Designing a minibinder against D-lactate dehydratase

This site on a gammaproteobacterial D-lactate dehydratase poses a mixed chemical problem: a strand with polar backbone edges lies beside largely nonpolar helical surface, fringed with charges. The starting 92-residue minibinder pairs its second strand with the target's strand and lays its third helix alongside.

Target sequence: MQQSLFLVGMAHLLVYPAESQDVAAALQWAIKNDRFVISLCHGPAAFLALRHSDNPLNGYSICAFPDAADKQTPDIGYMPGHLTWYFGEELKKMGMNIINDDITGRVHKDRKLLTGDSPFAANALGKLAAQEMLAAYAS

Starting binder: MKLYVKLDEDSFMLIGLLSEDNPEGFREAIHYLNSGDKEPILRIDDDYSPEEIRELFKEFLREKGVEYSIEMEAFIQLVISIVKEFKEARKQ

This is the structural model for those sequences.
Amino acid sequence: MQQSLFLVGMAHLLVYPAESQDVAAALQWAIKNDRFVISLCHGPAAFLALRHSDNPLNGYSICAFPDAADKQTPDIGYMPGHLTWYFGEELKKMGMNIINDDITGRVHKDRKLLTGDSPFAANALGKLAAQEMLAAYAS
Amino acid sequence: MKLYVKLDEDSFMLIGLLSEDNPEGFREAIHYLNSGDKEPILRIDDDYSPEEIRELFKEFLREKGVEYSIEMEAFIQLVISIVKEFKEARKQ
Repeated sequence: MQQSLFLVGMAHLLVYPAESQDVAAALQWAIKNDRFVISLCHGPAAFLALRHSDNPLNGYSICAFPDAADKQTPDIGYMPGHLTWYFGEELKKMGMNIINDDITGRVHKDRKLLTGDSPFAANALGKLAAQEMLAAYAS
Repeated sequence: MKLYVKLDEDSFMLIGLLSEDNPEGFREAIHYLNSGDKEPILRIDDDYSPEEIRELFKEFLREKGVEYSIEMEAFIQLVISIVKEFKEARKQ
């Protein structure tokens, strides 16, 4: 019975999660063990921790905070890699598909990867995640 | 049901693991979140109210010197939403 989900969020945008060993280990564990992965807003930047190996998320589709929106706020210093890179572009380079270019509160399911585009999607994503977990437990 | 949240100190990213009351799955998940010897930093009981969850996260972030941001509020709201849905499902 699937009993765990892995939640990913951003505590601070100034740190590059692609180099975190703990993030990489947690994601590899979740994927290897067929667990749900739930990620909101800038949370998908954590998936960059997988780009230095065979990418288990290659070909997956997600919602994410749009790079276009991050480009509108370059002077506040909250963007991953500061002003020299955008995580959406990097995710596309590693083979992921980003289905949104705006913020509408959108959520998306691709297999066990559940994503939301922004803080406005938090409630809808939580409901989706709980429903998917409850369905996976059903007998 | 219990939620365990860790602040990954290398990336300052919140990493959460929601586990049902299943000792085997729970121990496996905690082991991975600890990445060796580290313990979960924040434990949230599914009996907590939304306000208790929010205040616990705020205090936790303050103690770690992490600025409370819109992204942090969104993560907390996601957690609250999941807990509410599981609480509602148990009533049925």

All structures are models, and computation, not experiment, decides whether a change strengthens, weakens or preserves binding. Each candidate is made from the running best and compared with it.

1. E85R is superior by the score. In the binder's third helix, Glu85 rests against target Lys127 and Ala130. Arginine keeps both contacts and adds a hydrogen bond to target Asn123, which may outweigh placing a positive charge near lysine and losing some strand contacts. The substitution is carried forward.

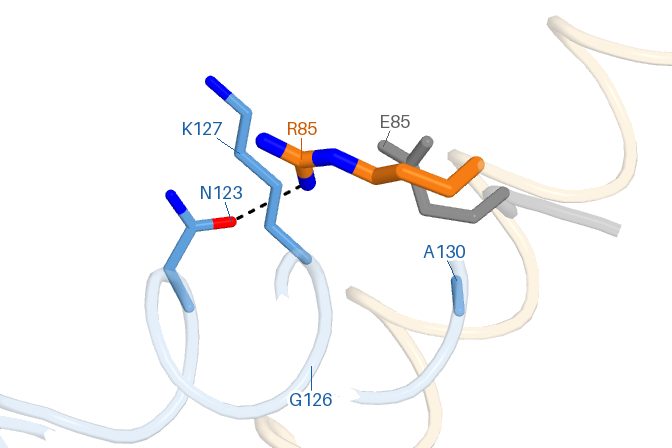
E85R beside Asn123, Lys127 and Ala130, with the old side chain gray, the new one orange and target residues blue. Only one of the repeated predictions is pictured each time, with dashes for its possible hydrogen bonds; the discussion ignores those that don't recur across predictions.

2. Shortening a third-helix side chain with E71D gives a candidate inferior by the score. Glu71 hydrogen-bonds to target His42 and lies against Met10, whereas aspartate only grazes its surroundings. The charge is unchanged, so reach probably matters.

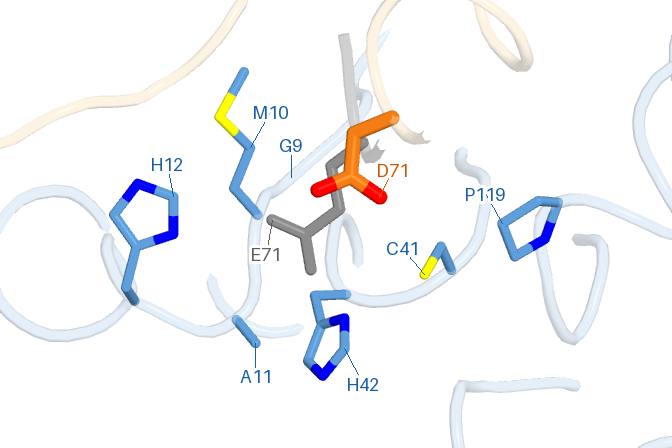
E71D with target Met10, Cys41 and His42.

3. Together, L7K, L18E, F26Y and F86Y are inferior by the score. The binder shifts, and both Glu18 and Tyr86 lose their predecessors' contact with target Met133. Tyr26 gains a backbone hydrogen bond to target Gln3, while position 7 stays off the interface. Added polarity beside methionine may be costly, but no substitution is isolated.

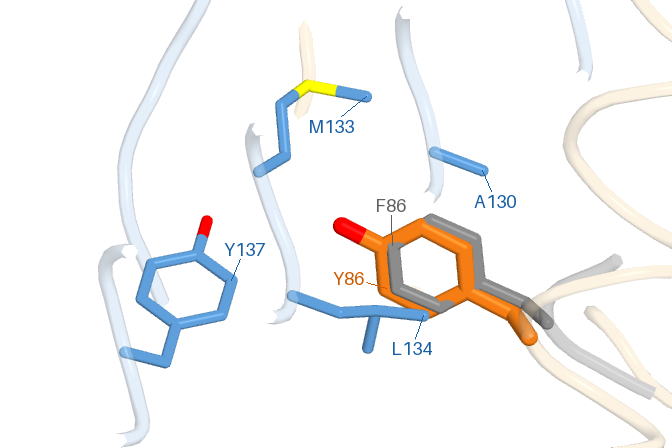
F86Y with target Ala130, Met133 and Leu134.

4. Q77F is far inferior by the score. From the third helix, Gln77 brushes target Pro119 and Ala122, and phenylalanine merely brushes Ala122 and Asn123. A nonpolar group may be poorly buried here, though such faint contacts hardly explain so large a drop.

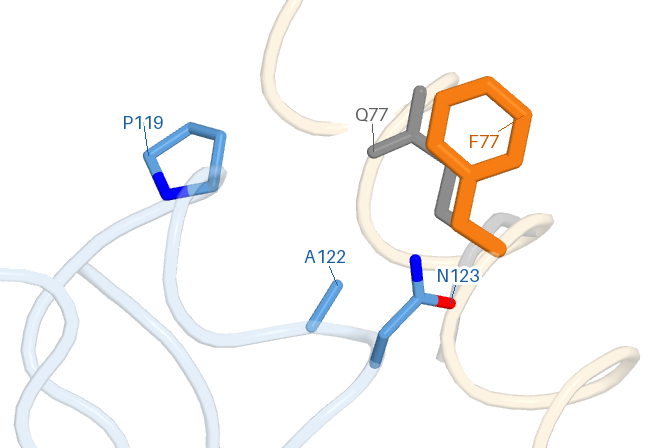
Q77F near target Pro119, Ala122 and Asn123.

5. With M13F, in the second strand, the candidate is inferior by the score. Met13 sits against target Gly43 and Ala46; phenylalanine keeps Ala46, loses Gly43 and reaches Leu7, Gly9 and Pro17. Despite the broader contact, a rigid ring seems to fit less well than a flexible chain.

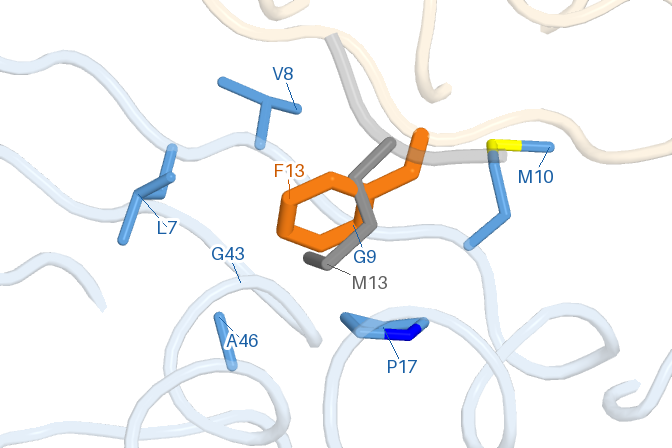
M13F among target Leu7, Gly9, Pro17, Gly43 and Ala46.

6. L17H, in the same strand, proves inferior by the score. Leu17 lightly touches target Phe6 and Trp29, while histidine holds no lasting contact and the binder repositions. A polar ring may suit these aromatic neighbours less well.

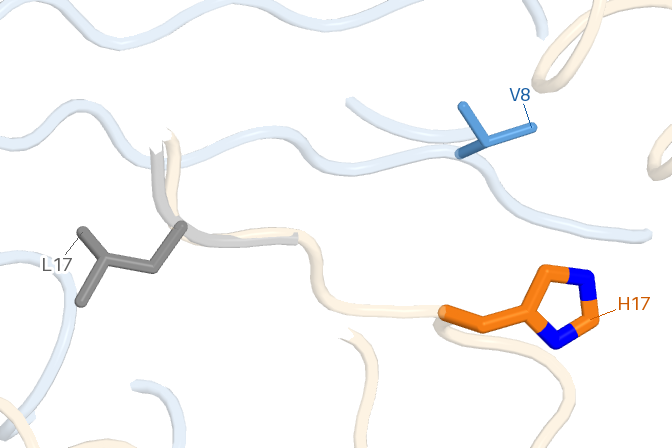
L17H near target Val8, with the old binder overlaid on the new pose.

7. The combination L14F, G16L, M72R and F86I is far inferior by the score. Both enlarged strand residues only skim the target, and Arg72 loses a faint contact with target Met10. Ile86 retains target Leu134 but gives up Ala130 and Met133, a plausible cost that cannot be separated from the others.

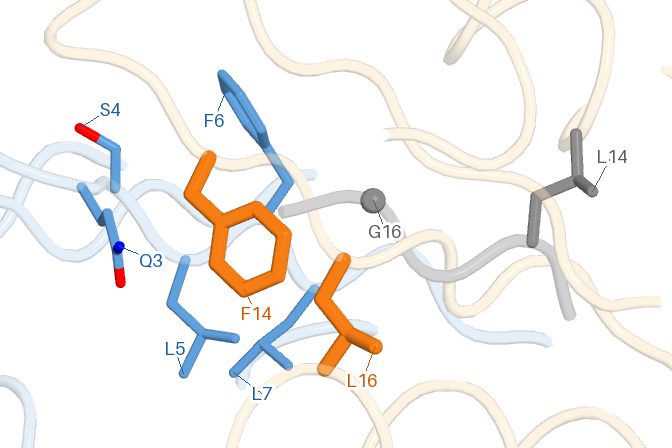
L14F and G16L along target residues Gln3 to Leu7, with the old binder overlaid on the new pose.

8. L3Y, A29L, L78A and A89F make a candidate far inferior by the score. Beforehand, Leu3 is off the interface, Ala29 meets target Trp29, Leu78 meets Ile38 and Leu125, and Ala89 meets Leu134. The new binder cannot be placed reliably, so a cavity at 78 or crowding at the former alanines remains conjecture.

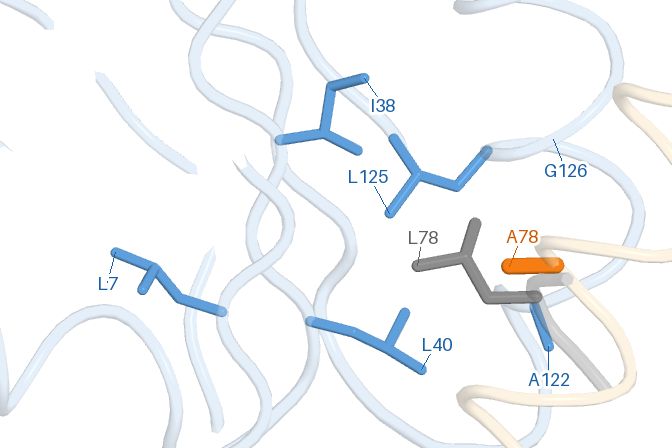
L78A with target Ile38, Leu40 and Leu125.

9. By the score, L7W, D8I, L33R and E71H are jointly inferior. Arg33 gains a salt bridge to target Asp22 and a hydrogen bond to Gln21, while Trp7 finds no partner. Ile8 loses the hydrogen bond to target Ser20, and His71 leaves target His42 for Tyr78. The lost bonds may outweigh the new ones.

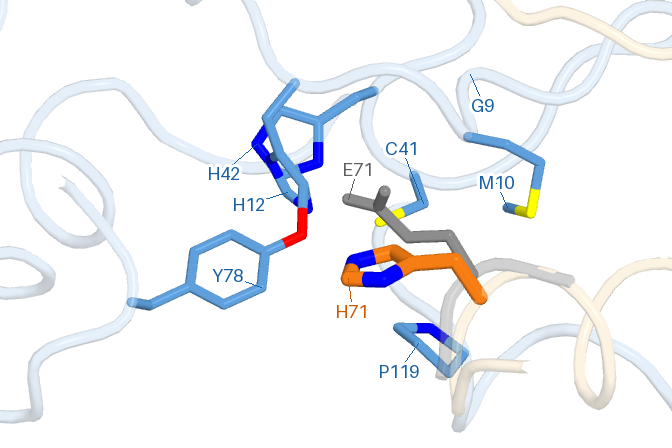
E71H with target Met10, His42 and Tyr78.

10. The loop substitution D21E is inferior by the score. Neither side chain touches the target consistently, although binder Ser11 gains contact with target Tyr16. The contacts leave this result unexplained.

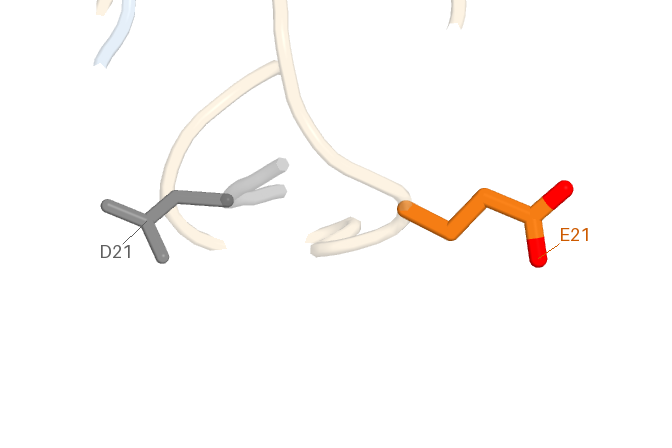
D21E, with the old binder overlaid on the new pose and no target residue close enough to draw.

11. A29R, in the first helix, comes out inferior by the score. Both alanine and arginine lie against target Trp29. Arginine can stack on aromatic rings, but it gains no further partner here, so a small side chain may simply fit better.

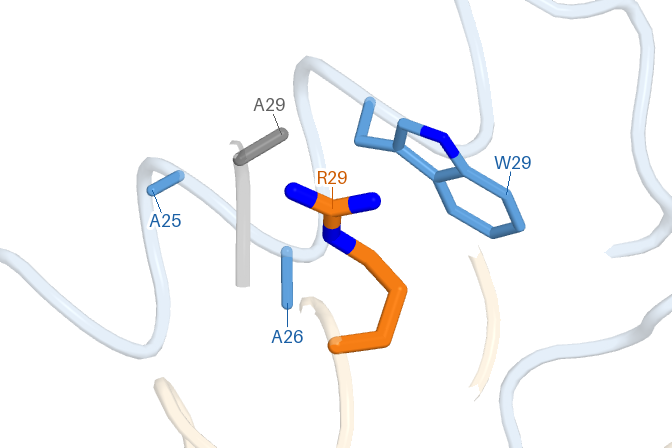
A29R near target Ala25, Ala26 and Trp29, with the old binder overlaid on the new pose.

12. The candidate carrying F12V is inferior by the score. Neither residue at this second-strand position makes persistent target contact in these models. An effect on the binder's own fold is possible, but the interface offers no explanation.

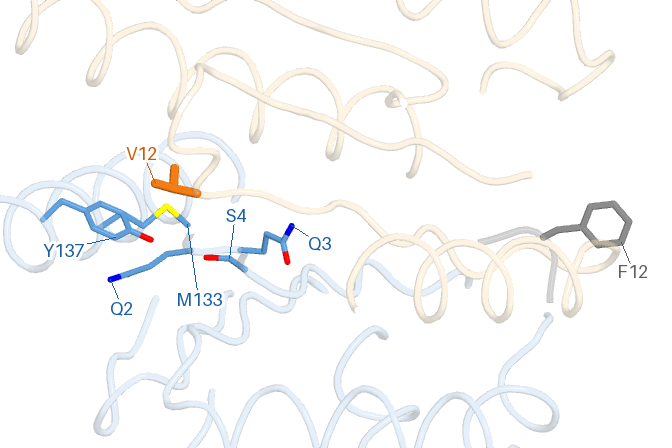
F12V with target Gln3, Met133 and Tyr137, the old binder overlaid on the new pose.

13. G16V, L18I, L78M and S81V together are superior by the score. The binder shifts, and Val16 and Ile18 form backbone hydrogen bonds with target Leu7 and Leu5, respectively. Ile18 also trades target Met133 for packing against both leucines. In the third helix, Met78 adds target Leu40 and Ala122 to Ile38 and Leu125, while Val81 gives up serine's hydrogen bonds and rests on Asn123, Gly126 and Lys127. Beta-branched residues favor strands, so better pairing and fuller packing are plausible causes, with the credit shared. All four are carried forward.

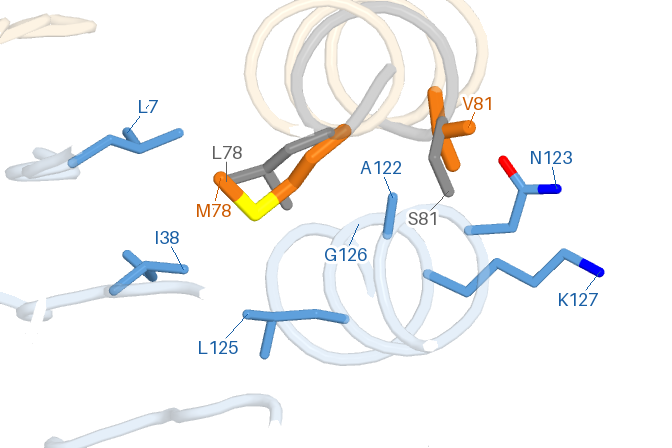
L78M and S81V with target Ile38, Ala122, Asn123, Leu125, Gly126 and Lys127.

14. I18M, E24R, E28L and I82S leave the candidate far inferior by the score. Replacing the first-helix glutamates removes their salt bridges to target Arg35. The binder moves, and Met18 pairs with target Ser4 instead of Leu5. Ser82 hydrogen-bonds to the backbone of target Gly126 but loses packing against Leu5 and Ala129. Any of these changes could contribute.

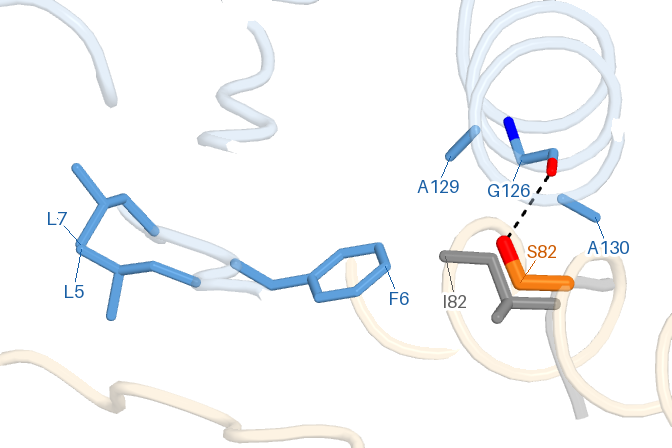
I82S with target Leu5, Gly126 and Ala129.

15. The set E24Y, Q77L, V81Y and F86Y is inferior by the score. Tyr24 loses the salt bridge to target Arg35, Leu77 a hydrogen bond to Asn123, and Tyr81 its packing on that asparagine. Tyr86 bonds to the backbone of target Gln3 and keeps Met133 but leaves Leu5, Ala130 and Leu134. The gains apparently fail to offset these combined losses.

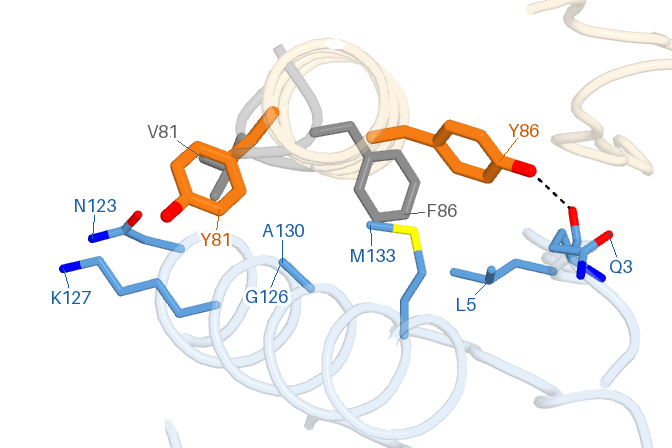
F86Y and V81Y with target Gln3, Asn123, Lys127 and Met133.

16. D8P, in the first strand, is far inferior by the score. Asp8 hydrogen-bonds to target Ser20 and touches Val23, despite the nearby negative Asp22. Proline keeps neither contact, the binder shifts, and its Phe12 and Met13 lose some packing. Like isoleucine earlier, proline cannot supply the side-chain bond, and it may also distort the strand.

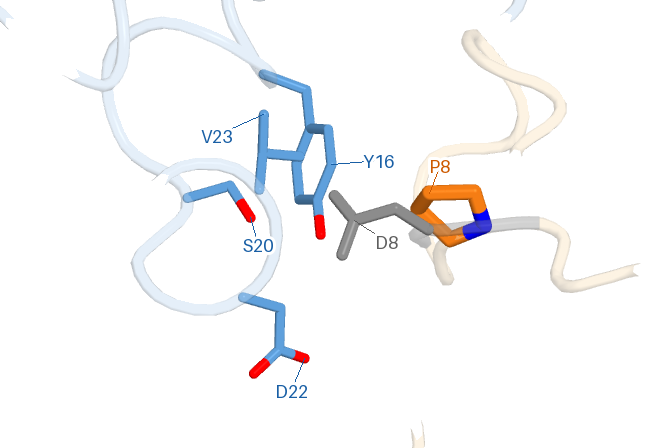
D8P with target Ser20, Asp22 and Val23.

The overall best is candidate 13, carrying E85R, G16V, L18I, L78M and S81V. It is far superior to the start by the score, with a confidently predicted interface.

Final binder: MKLYVKLDEDSFMLIVLISEDNPEGFREAIHYLNSGDKEPILRIDDDYSPEEIRELFKEFLREKGVEYSIEMEAFIQMVIVIVKRFKEARKQ

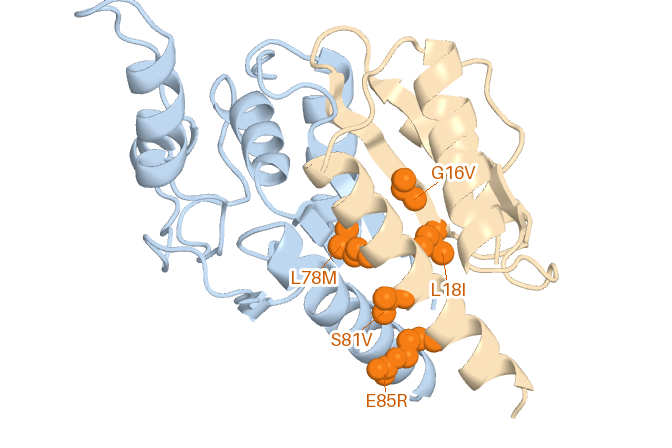
The final complex, with the target pale blue, the binder pale orange and side chains that differ from the start as orange spheres.

The predictions favor a strand whose backbone, at binder positions 12, 14, 16 and 18, pairs with target Ala11, Gly9, Leu7 and Leu5, with flexible methionine at 13 and beta-branched residues at 16 and 18. Alongside it, binder Phe75, Met78, Val81, Ile82 and Phe86 supply nonpolar packing against the target's strands and its helix from Ala122 to Leu134. Support for several of these choices comes only from grouped substitutions.

Around this core, the models favor binder Asp8 for target Ser20, the reach of Glu71 for His42, Gln77 for Asn123, and Glu24 and Glu28 for Arg35. Arginine is preferred to glutamate at 85, although its hydrogen bond to Asn123 is absent from the final model. The predictions argue against proline at 8, phenylalanine at 13 or 77, histidine at 17, arginine at 29 and a shorter acid at 71, and more tentatively against shrinking or adding polarity to the nonpolar core.